# Substitutions in a minibinder against a DUF1642 domain-containing protein

Target sequence: MNINEVLYLPVKREGLNIGPDKFFCKRRYRTLDGDEVASSFKAKTKEELLDQQKPEIPRFVANWIEDQKQSFDDSSAIDMYENLTLDNHGGYYHDVWLWAIDHHNDFVFAWTYGYTVKKEKKYKVRDKRLSPNQNYLNFDKNSECWFFNGIGTLSLNASHTRKALEESGFNVFDDDNYEVIEVTE

Starting binder: GITVTEEDDGTIVVTGEVDEDATLDETLLQFIAQIAIALRILDENGADDLFDDFKEMYFDAKDDIKNNPVKEITIYVVIDEDEGTISIYIVVEN

This is the structural model for those sequences.
Amino acid sequence: MNINEVLYLPVKREGLNIGPDKFFCKRRYRTLDGDEVASSFKAKTKEELLDQQKPEIPRFVANWIEDQKQSFDDSSAIDMYENLTLDNHGGYYHDVWLWAIDHHNDFVFAWTYGYTVKKEKKYKVRDKRLSPNQNYLNFDKNSECWFFNGIGTLSLNASHTRKALEESGFNVFDDDNYEVIEVTE
Amino acid sequence: GITVTEEDDGTIVVTGEVDEDATLDETLLQFIAQIAIALRILDENGADDLFDDFKEMYFDAKDDIKNNPVKEITIYVVIDEDEGTISIYIVVEN
């Protein structure tokens, strides 16, 4: 079902509908025209519907939106789409522009109503040859160094994207000396 | 919706009919989306120099859209490989 084909009927909650048992009771609602509607499902508020419709956008697009809203919070999504298209087609934000031209409705919705960020899969990596619980791959952003140590220390990052691991030169996904553990949230 | 077609001579045509009940904002969004598609085609063909010339045509068309009813918006991207030229035209049908 296309979301643009979905119709919405404003209702307000009328007292509890009590059916013969908990499996057959229905909620009562009243339309603006005064008609009664009964449903087993809870009606959604406007806020719940808008939250349900939020697009999932890439992190780099979310970063652009957050940065631009510091200066252009009062600008419409259409104005920002126009600015992105006309002024930045070959500039620093070219990747945002390429995404936006393929996802213009999601772009407008994300600017106006909000978004969720596409989660990038992250992995913990253990070297099976080293001492247990001290054999996790860590990256120190300040020194830009990779090393093996424990997990969960204050300054260490033990969760890595596939791209970061591949750029580091660690071939961990195809090497039996390593255990690759997907981080779930 | 927006359609992209290629004519026999290599011209790329970005066409969008405007719904009779479309608001100005919906029409402008569609126009900018069609423009973005056309600019991507120009960028993919190395036509960076044409973007600034294109802006004047863009704002003239936007002004037409704001002041007149709109039935259809068509953008022509004409690529002449023999002469090494790329030309673009915006047509707003009222």

Every structure and outcome here was a computed prediction, with no measured affinity behind it.

## Candidate 1: L29Y and I32H

L29Y and I32H, in binder helix 1, ranked far lower than the starting design, which remained the reference. Leu29 had packed against the target's Tyr81 and Val108, and Ile32 against its Tyr81 and Glu82. The candidate could not be placed reliably, perhaps because two rings fitted poorly where aliphatic side chains had been.

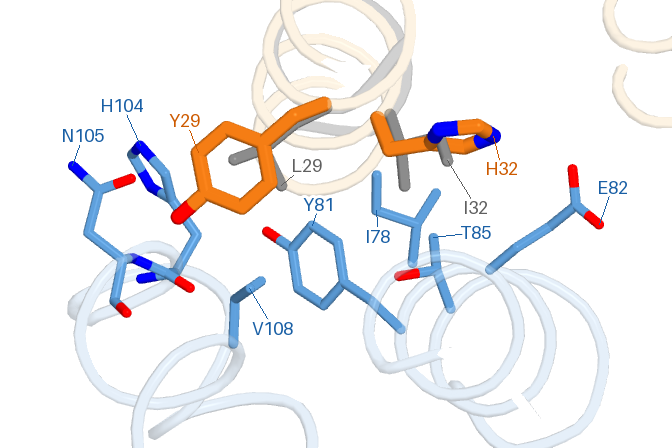
L29Y and I32H overlaid on the earlier pose, with old side chains gray, new ones orange and target residues, including Tyr81, Glu82 and Val108, blue. Each close-up shows one of several predicted models, with close polar atoms joined by dashes; some don't hold up in repeat predictions, and the text doesn't count them.

## Candidate 2: R40D

With R40D in helix 1, the design ranked much lower. Arg40 had lain against target Leu98 and Ile101 and formed a salt bridge with target Asp102. No dependable pose emerged, but aspartate probably gave up that packing and brought like charges together.

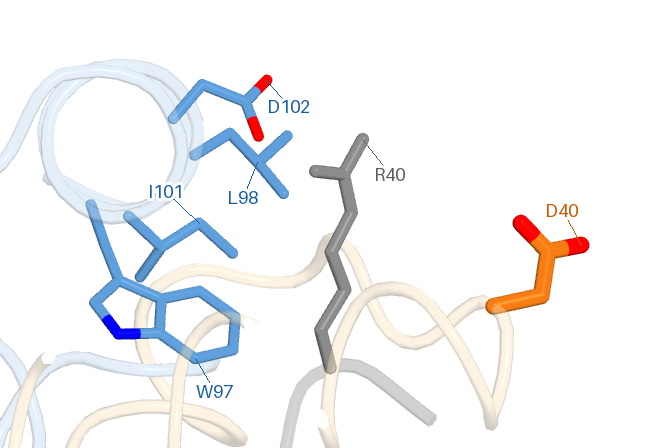
R40D superimposed on the earlier pose, with target Leu98, Ile101 and Asp102.

## Candidate 3: A36M and L39T

The helix 1 pair A36M and L39T ranked far lower than the reference. Ala36 had touched target Ile101, and Leu39 target Trp97. The new binding mode was uncertain. Methionine may have crowded a tight site, or the shorter, polar threonine may have covered the tryptophan poorly.

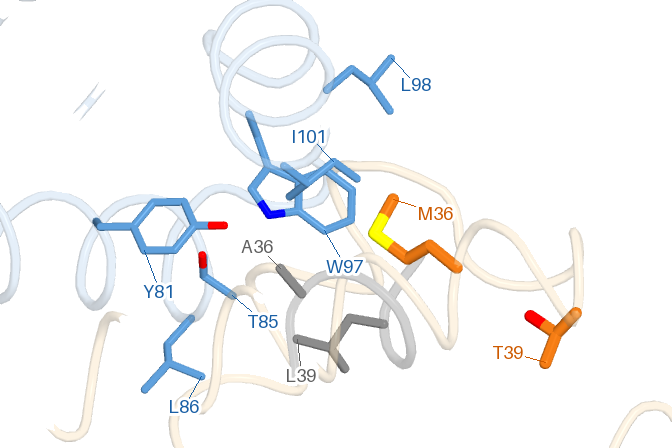
A36M and L39T laid onto the earlier pose, beside target Trp97 and Ile101.

## Candidate 4: L39M and N94H

Combining L39M in helix 1 with N94H at the binder's C-terminus left the ranking about level, and neither was kept. Met39 retained leucine's contact with target Trp97 and added target Thr85 and His89, while binder Ile32 also reached Thr85. Binder position 94 had no lasting contact before or after. The extra contacts brought this pair no evident gain.

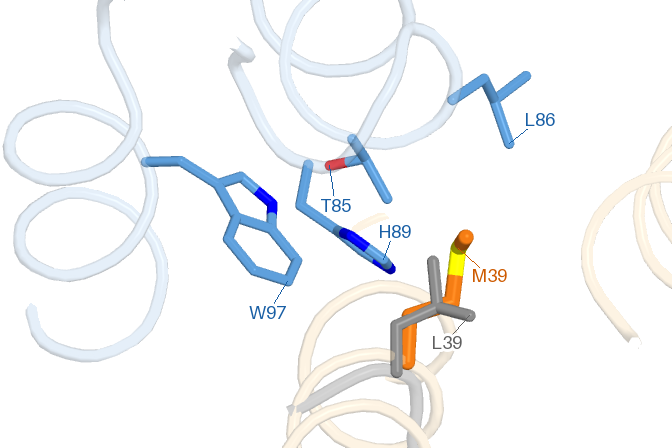
L39M with target Thr85, His89 and Trp97.

## Candidate 5: D43E and M57Q

D43E in helix 1 and M57Q in helix 2 ranked higher, and this candidate became the reference. Asp43 had only grazed target His94. Glu43, one methylene longer, packed against target His89 and His94 and hydrogen-bonded to His89. Binder position 57 made no persistent contact in either form, so glutamate's reach was the likelier explanation, although it was not tested alone.

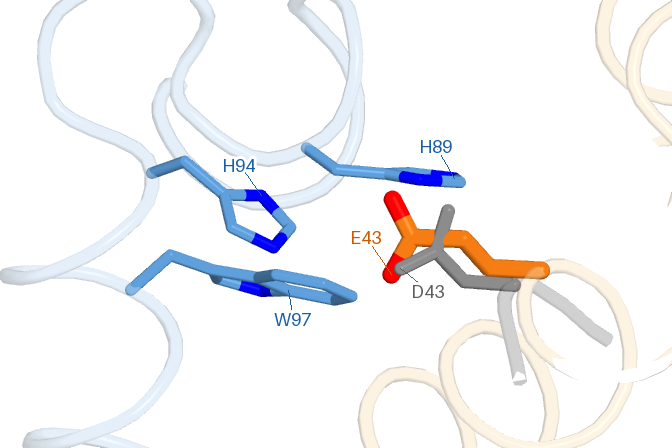
D43E with target His89, His94 and Trp97.

## Candidate 6: A33V, L39Q and Y58I

A33V and L39Q in helix 1, with Y58I in helix 2, ranked much lower than the new reference. Ala33 had contacted target His104, and Leu39 target Trp97. Tyr58 had rested against target Glu82 and Leu86, hydrogen-bonding to the glutamate. Isoleucine cannot supply that bond, glutamine is polar and valine is a poorer helix former than alanine. Without a trustworthy pose, all remained possible causes.

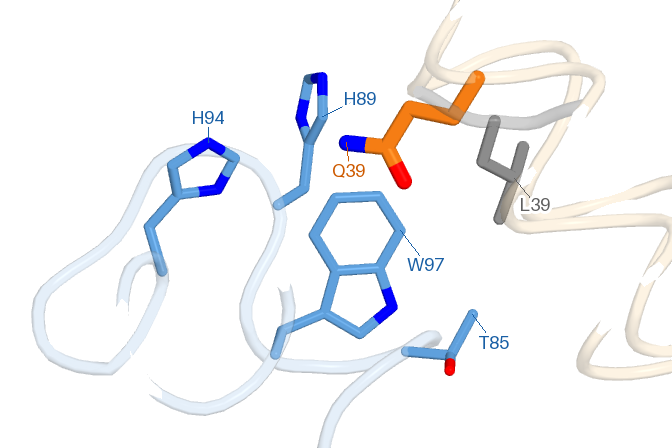
L39Q with target Thr85, His89, His94 and Trp97.

## Candidate 7: D25Y and K62R

The candidate carrying D25Y in helix 1 and K62R in helix 2 ranked far lower. Tyr25 kept aspartate's contact with target Ile78 and added target Val108. Arg62 preserved lysine's salt bridge to target Glu82 and also packed against it. These contacts did not explain the drop.

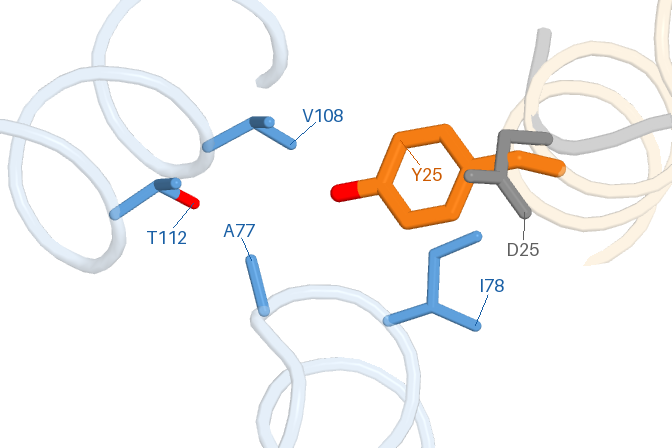
D25Y with target Ile78 and Val108.

## Candidate 8: F51M, K55Y and Y58I

Changing helix 2 with F51M, K55Y and Y58I sent the design much lower in rank. Phe51 and Tyr58 had packed against target Leu86, which Lys55 brushed lightly, and Tyr58 had hydrogen-bonded to target Glu82. The candidate's placement was unresolved, plausibly because that bond was removed and the surface facing Leu86 reshaped.

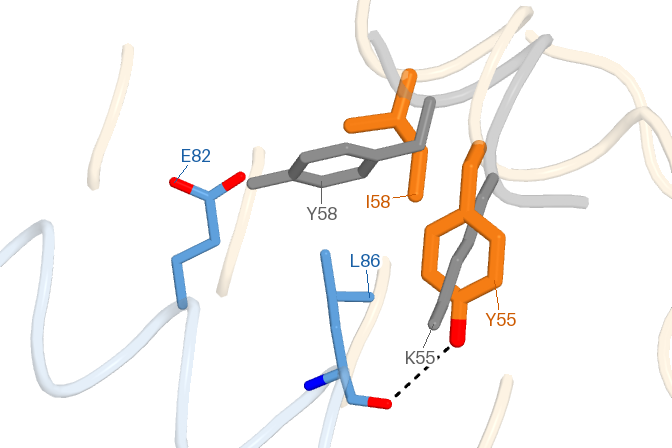
Y58I and K55Y with target Glu82 and Leu86.

## Candidate 9: A36I, R40I and K62I

A36I and R40I in helix 1, together with K62I in helix 2, ranked far lower. Ala36 had nestled against target Tyr81, Trp97 and Ile101, while Arg40 and Lys62 had paired with target Asp102 and Glu82, respectively. No convincing complex was predicted. Losing both salt bridges could have been responsible, as could a branched side chain in alanine's small space.

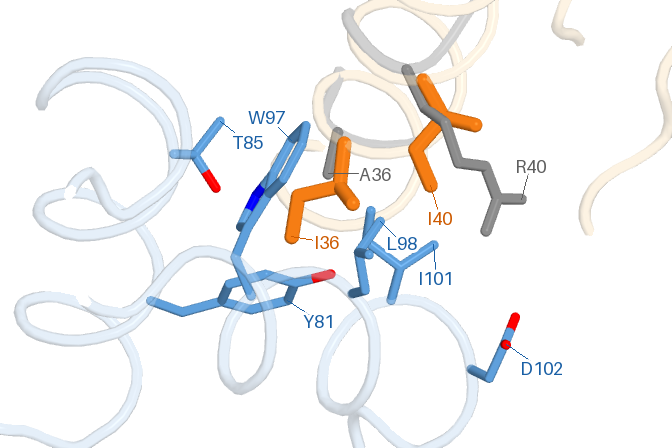
R40I and A36I overlaid on the earlier pose, with target Tyr81, Trp97, Ile101 and Asp102.

## Candidate 10: D25Q, I32E and E43F

With D25Q, I32E and E43F along helix 1, the design ranked much lower. Asp25 had touched target Ile78, Ile32 had packed against target Ile78, Tyr81 and Glu82, and Glu43 had bonded to target His89. The new contacts could not be assigned. Glu32 may have been repelled by target Glu82, and a phenylalanine side chain could not replace the hydrogen bond.

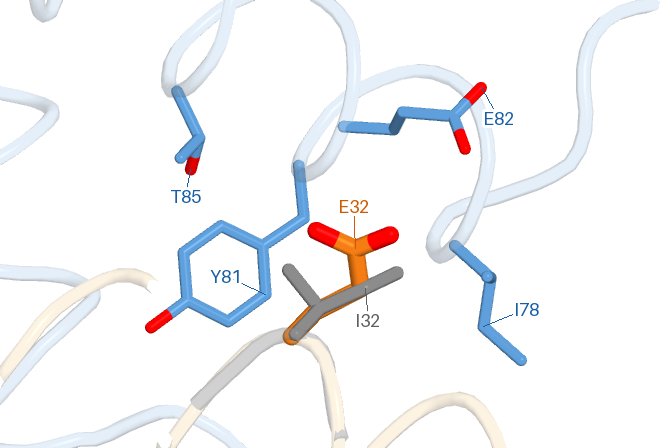
I32E laid onto the earlier pose, with target Ile78, Tyr81 and Glu82.

## Candidate 11: D49E

D49E, in a binder loop, ranked about the same as the reference and was not retained. Neither acid made steady contact with the target, which probably explained the indifference. Binder Phe51 lost its contact with target Leu86 at no apparent cost.

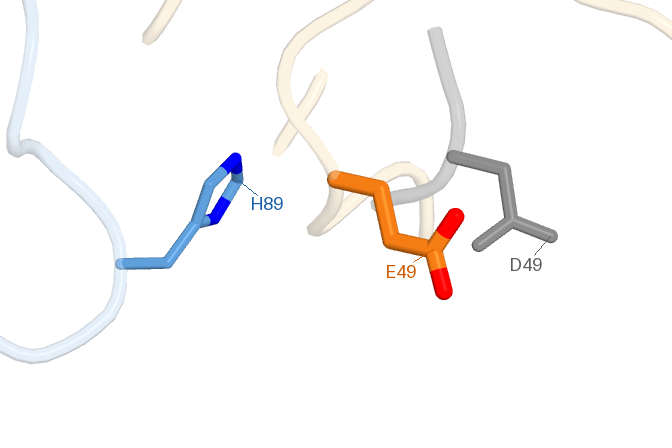
D49E with target His89.

## Candidate 12: A33M

The helix 1 substitution A33M ranked lower. Met33 kept alanine's contact with target His104 and added target Tyr81, but binder Leu29 lost its own contact with His104. The flexible side chain may have disturbed neighbouring packing without offering enough in return.

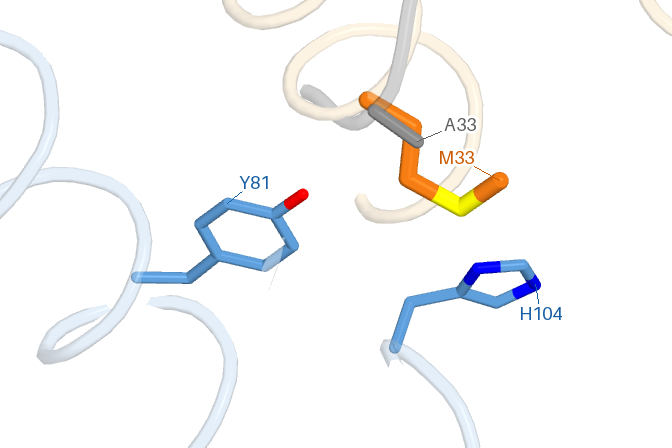
A33M with target Tyr81 and His104.

## Candidate 13: E20P, L39M and F54I

E20P in a loop, L39M in helix 1 and F54I in helix 2 ranked higher, and all entered the reference. Met39 added target Thr85 to leucine's contact with target Trp97. Binder position 20 had no stable contact either way, and Ile54 lost phenylalanine's faint touch on target Leu86.

Elsewhere, binder Ile32 gained target Thr85 and binder Lys55 formed a salt bridge with target Asp87, while binder Ala36 and Phe51 lost target Trp97 and Leu86, respectively. Since L39M had brought no gain alongside N94H, methionine could not be given sole credit.

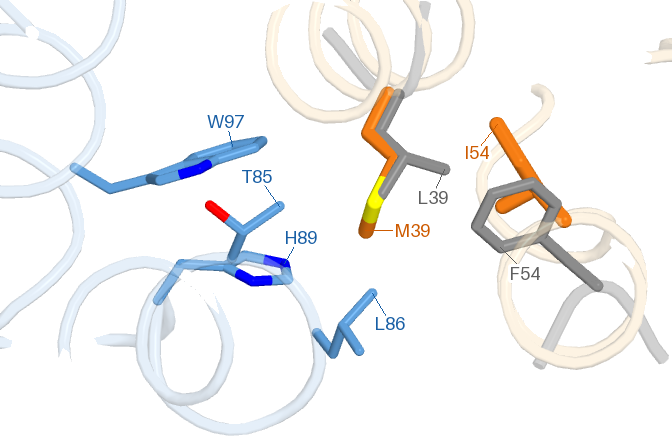
L39M and F54I with target Thr85, Leu86 and Trp97.

## Candidate 14: M39S and Y58H

Pairing M39S in helix 1 with Y58H in helix 2 lowered the ranking. His58 preserved tyrosine's hydrogen bond to target Glu82 and its packing. Ser39 kept target Trp97 but traded target Thr85 for His89.

Binder Ile32 and Ala36 also lost Thr85, and binder Arg40 lost target Leu98. This thinner packing may have outweighed the contacts gained by binder Ala36 with target Trp97 and by binder Glu43 with target His89.

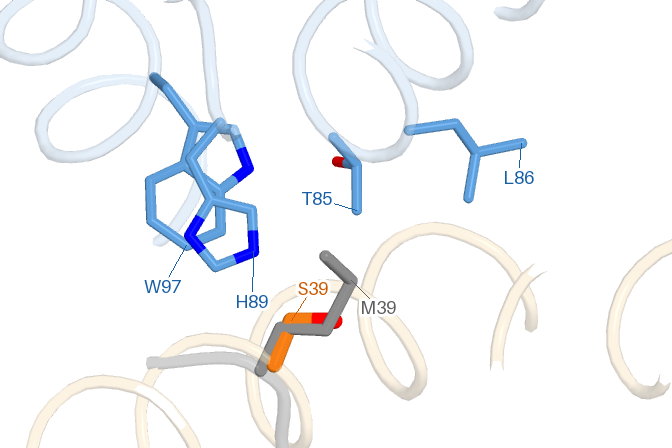
M39S with target Thr85, His89 and Trp97.

## Candidate 15: A33H

A33H, in helix 1, ranked higher and became the reference. Where alanine had touched only target His104, His33 packed against target Tyr81, Ile101 and His104 and hydrogen-bonded to Tyr81 and His104. Binder Ala36 also regained target Trp97. Because methionine here had ranked lower, the benefit probably came from the imidazole's shape and hydrogen bonding rather than size alone.

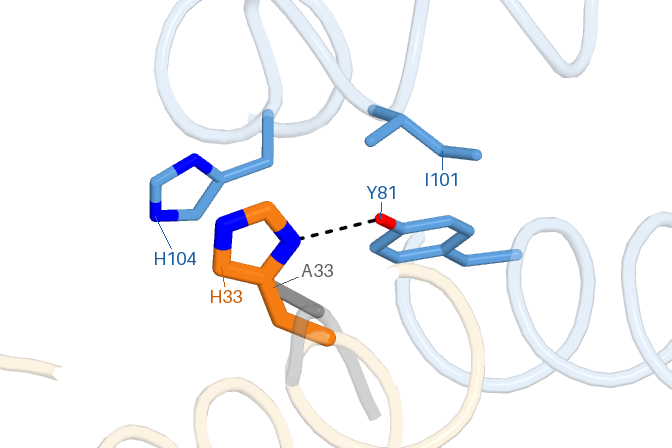
A33H with target Tyr81, Ile101 and His104.

## Candidate 16: L29Y and I32S

L29Y with I32S, both in helix 1, ranked lower and left the reference unchanged. Tyr29 kept leucine's contacts with target Ile78, Tyr81, His104 and Val108 and added a hydrogen bond to the His104 backbone. Ser32 retained target Tyr81 but lost target Glu82 and Thr85, and binder Leu28 lost target Ile78. The new bond seemingly did not repay the lost packing, though neither substitution was tested alone.

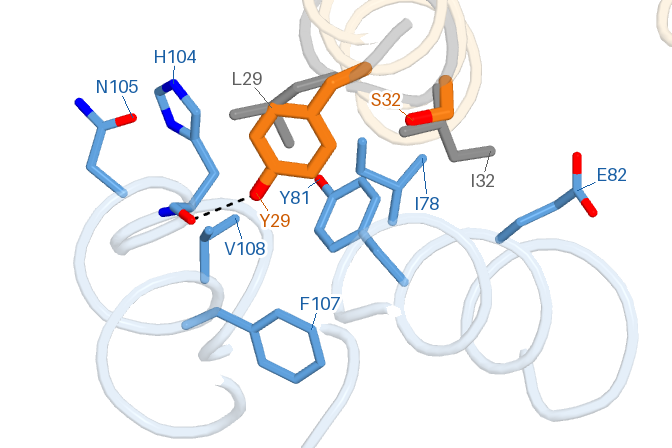
L29Y and I32S with target Ile78, Tyr81, Glu82 and His104.

## The final design

Candidate 15 was the best overall and ranked far higher than the start. It carried E20P, A33H, L39M, D43E, F54I and M57Q, and its interface was predicted with confidence.

Final binder: GITVTEEDDGTIVVTGEVDPDATLDETLLQFIHQIAIAMRILEENGADDLFDDIKEQYFDAKDDIKNNPVKEITIYVVIDEDEGTISIYIVVEN

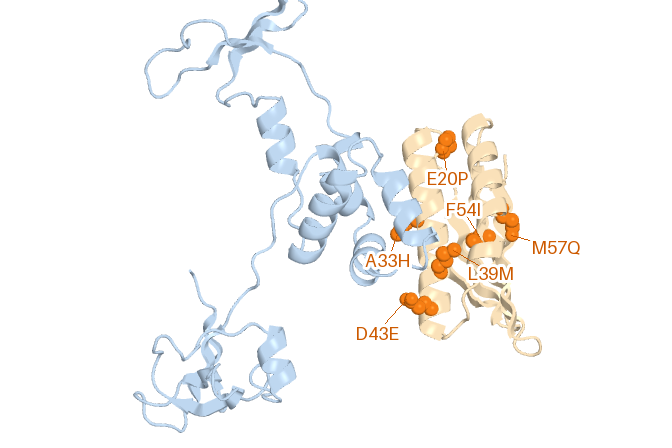
The final complex, with the target pale blue, the binder pale orange and side chains that differ from the start as orange spheres.

## What this target wants from a binder

Along binder helix 1, the predictions favored aliphatic residues at positions 29 and 32 around target Tyr81, a small alanine at 36 against target Ile101, and leucine or methionine at 39 against target Trp97. Among the binder's polar residues they favored His33, bonding to target Tyr81 and His104, and Arg40, paired with target Asp102, both supported by single substitutions. Glu43, reaching target His89 and His94, probably helped as well.

On helix 2, the highest-ranked designs kept Tyr58 and Lys62 as partners for target Glu82, with binder Lys55, Tyr58 and Phe59 covering target Leu86.

The predictions argued against aspartate at binder position 40 and methionine at 33. Less certainly, because they came in combinations, they disfavored polar residues at 32, bulk at 36, serine, threonine or glutamine at 39, isoleucine at 58, and D25Y with K62R. Added contacts alone did not ensure better predicted binding.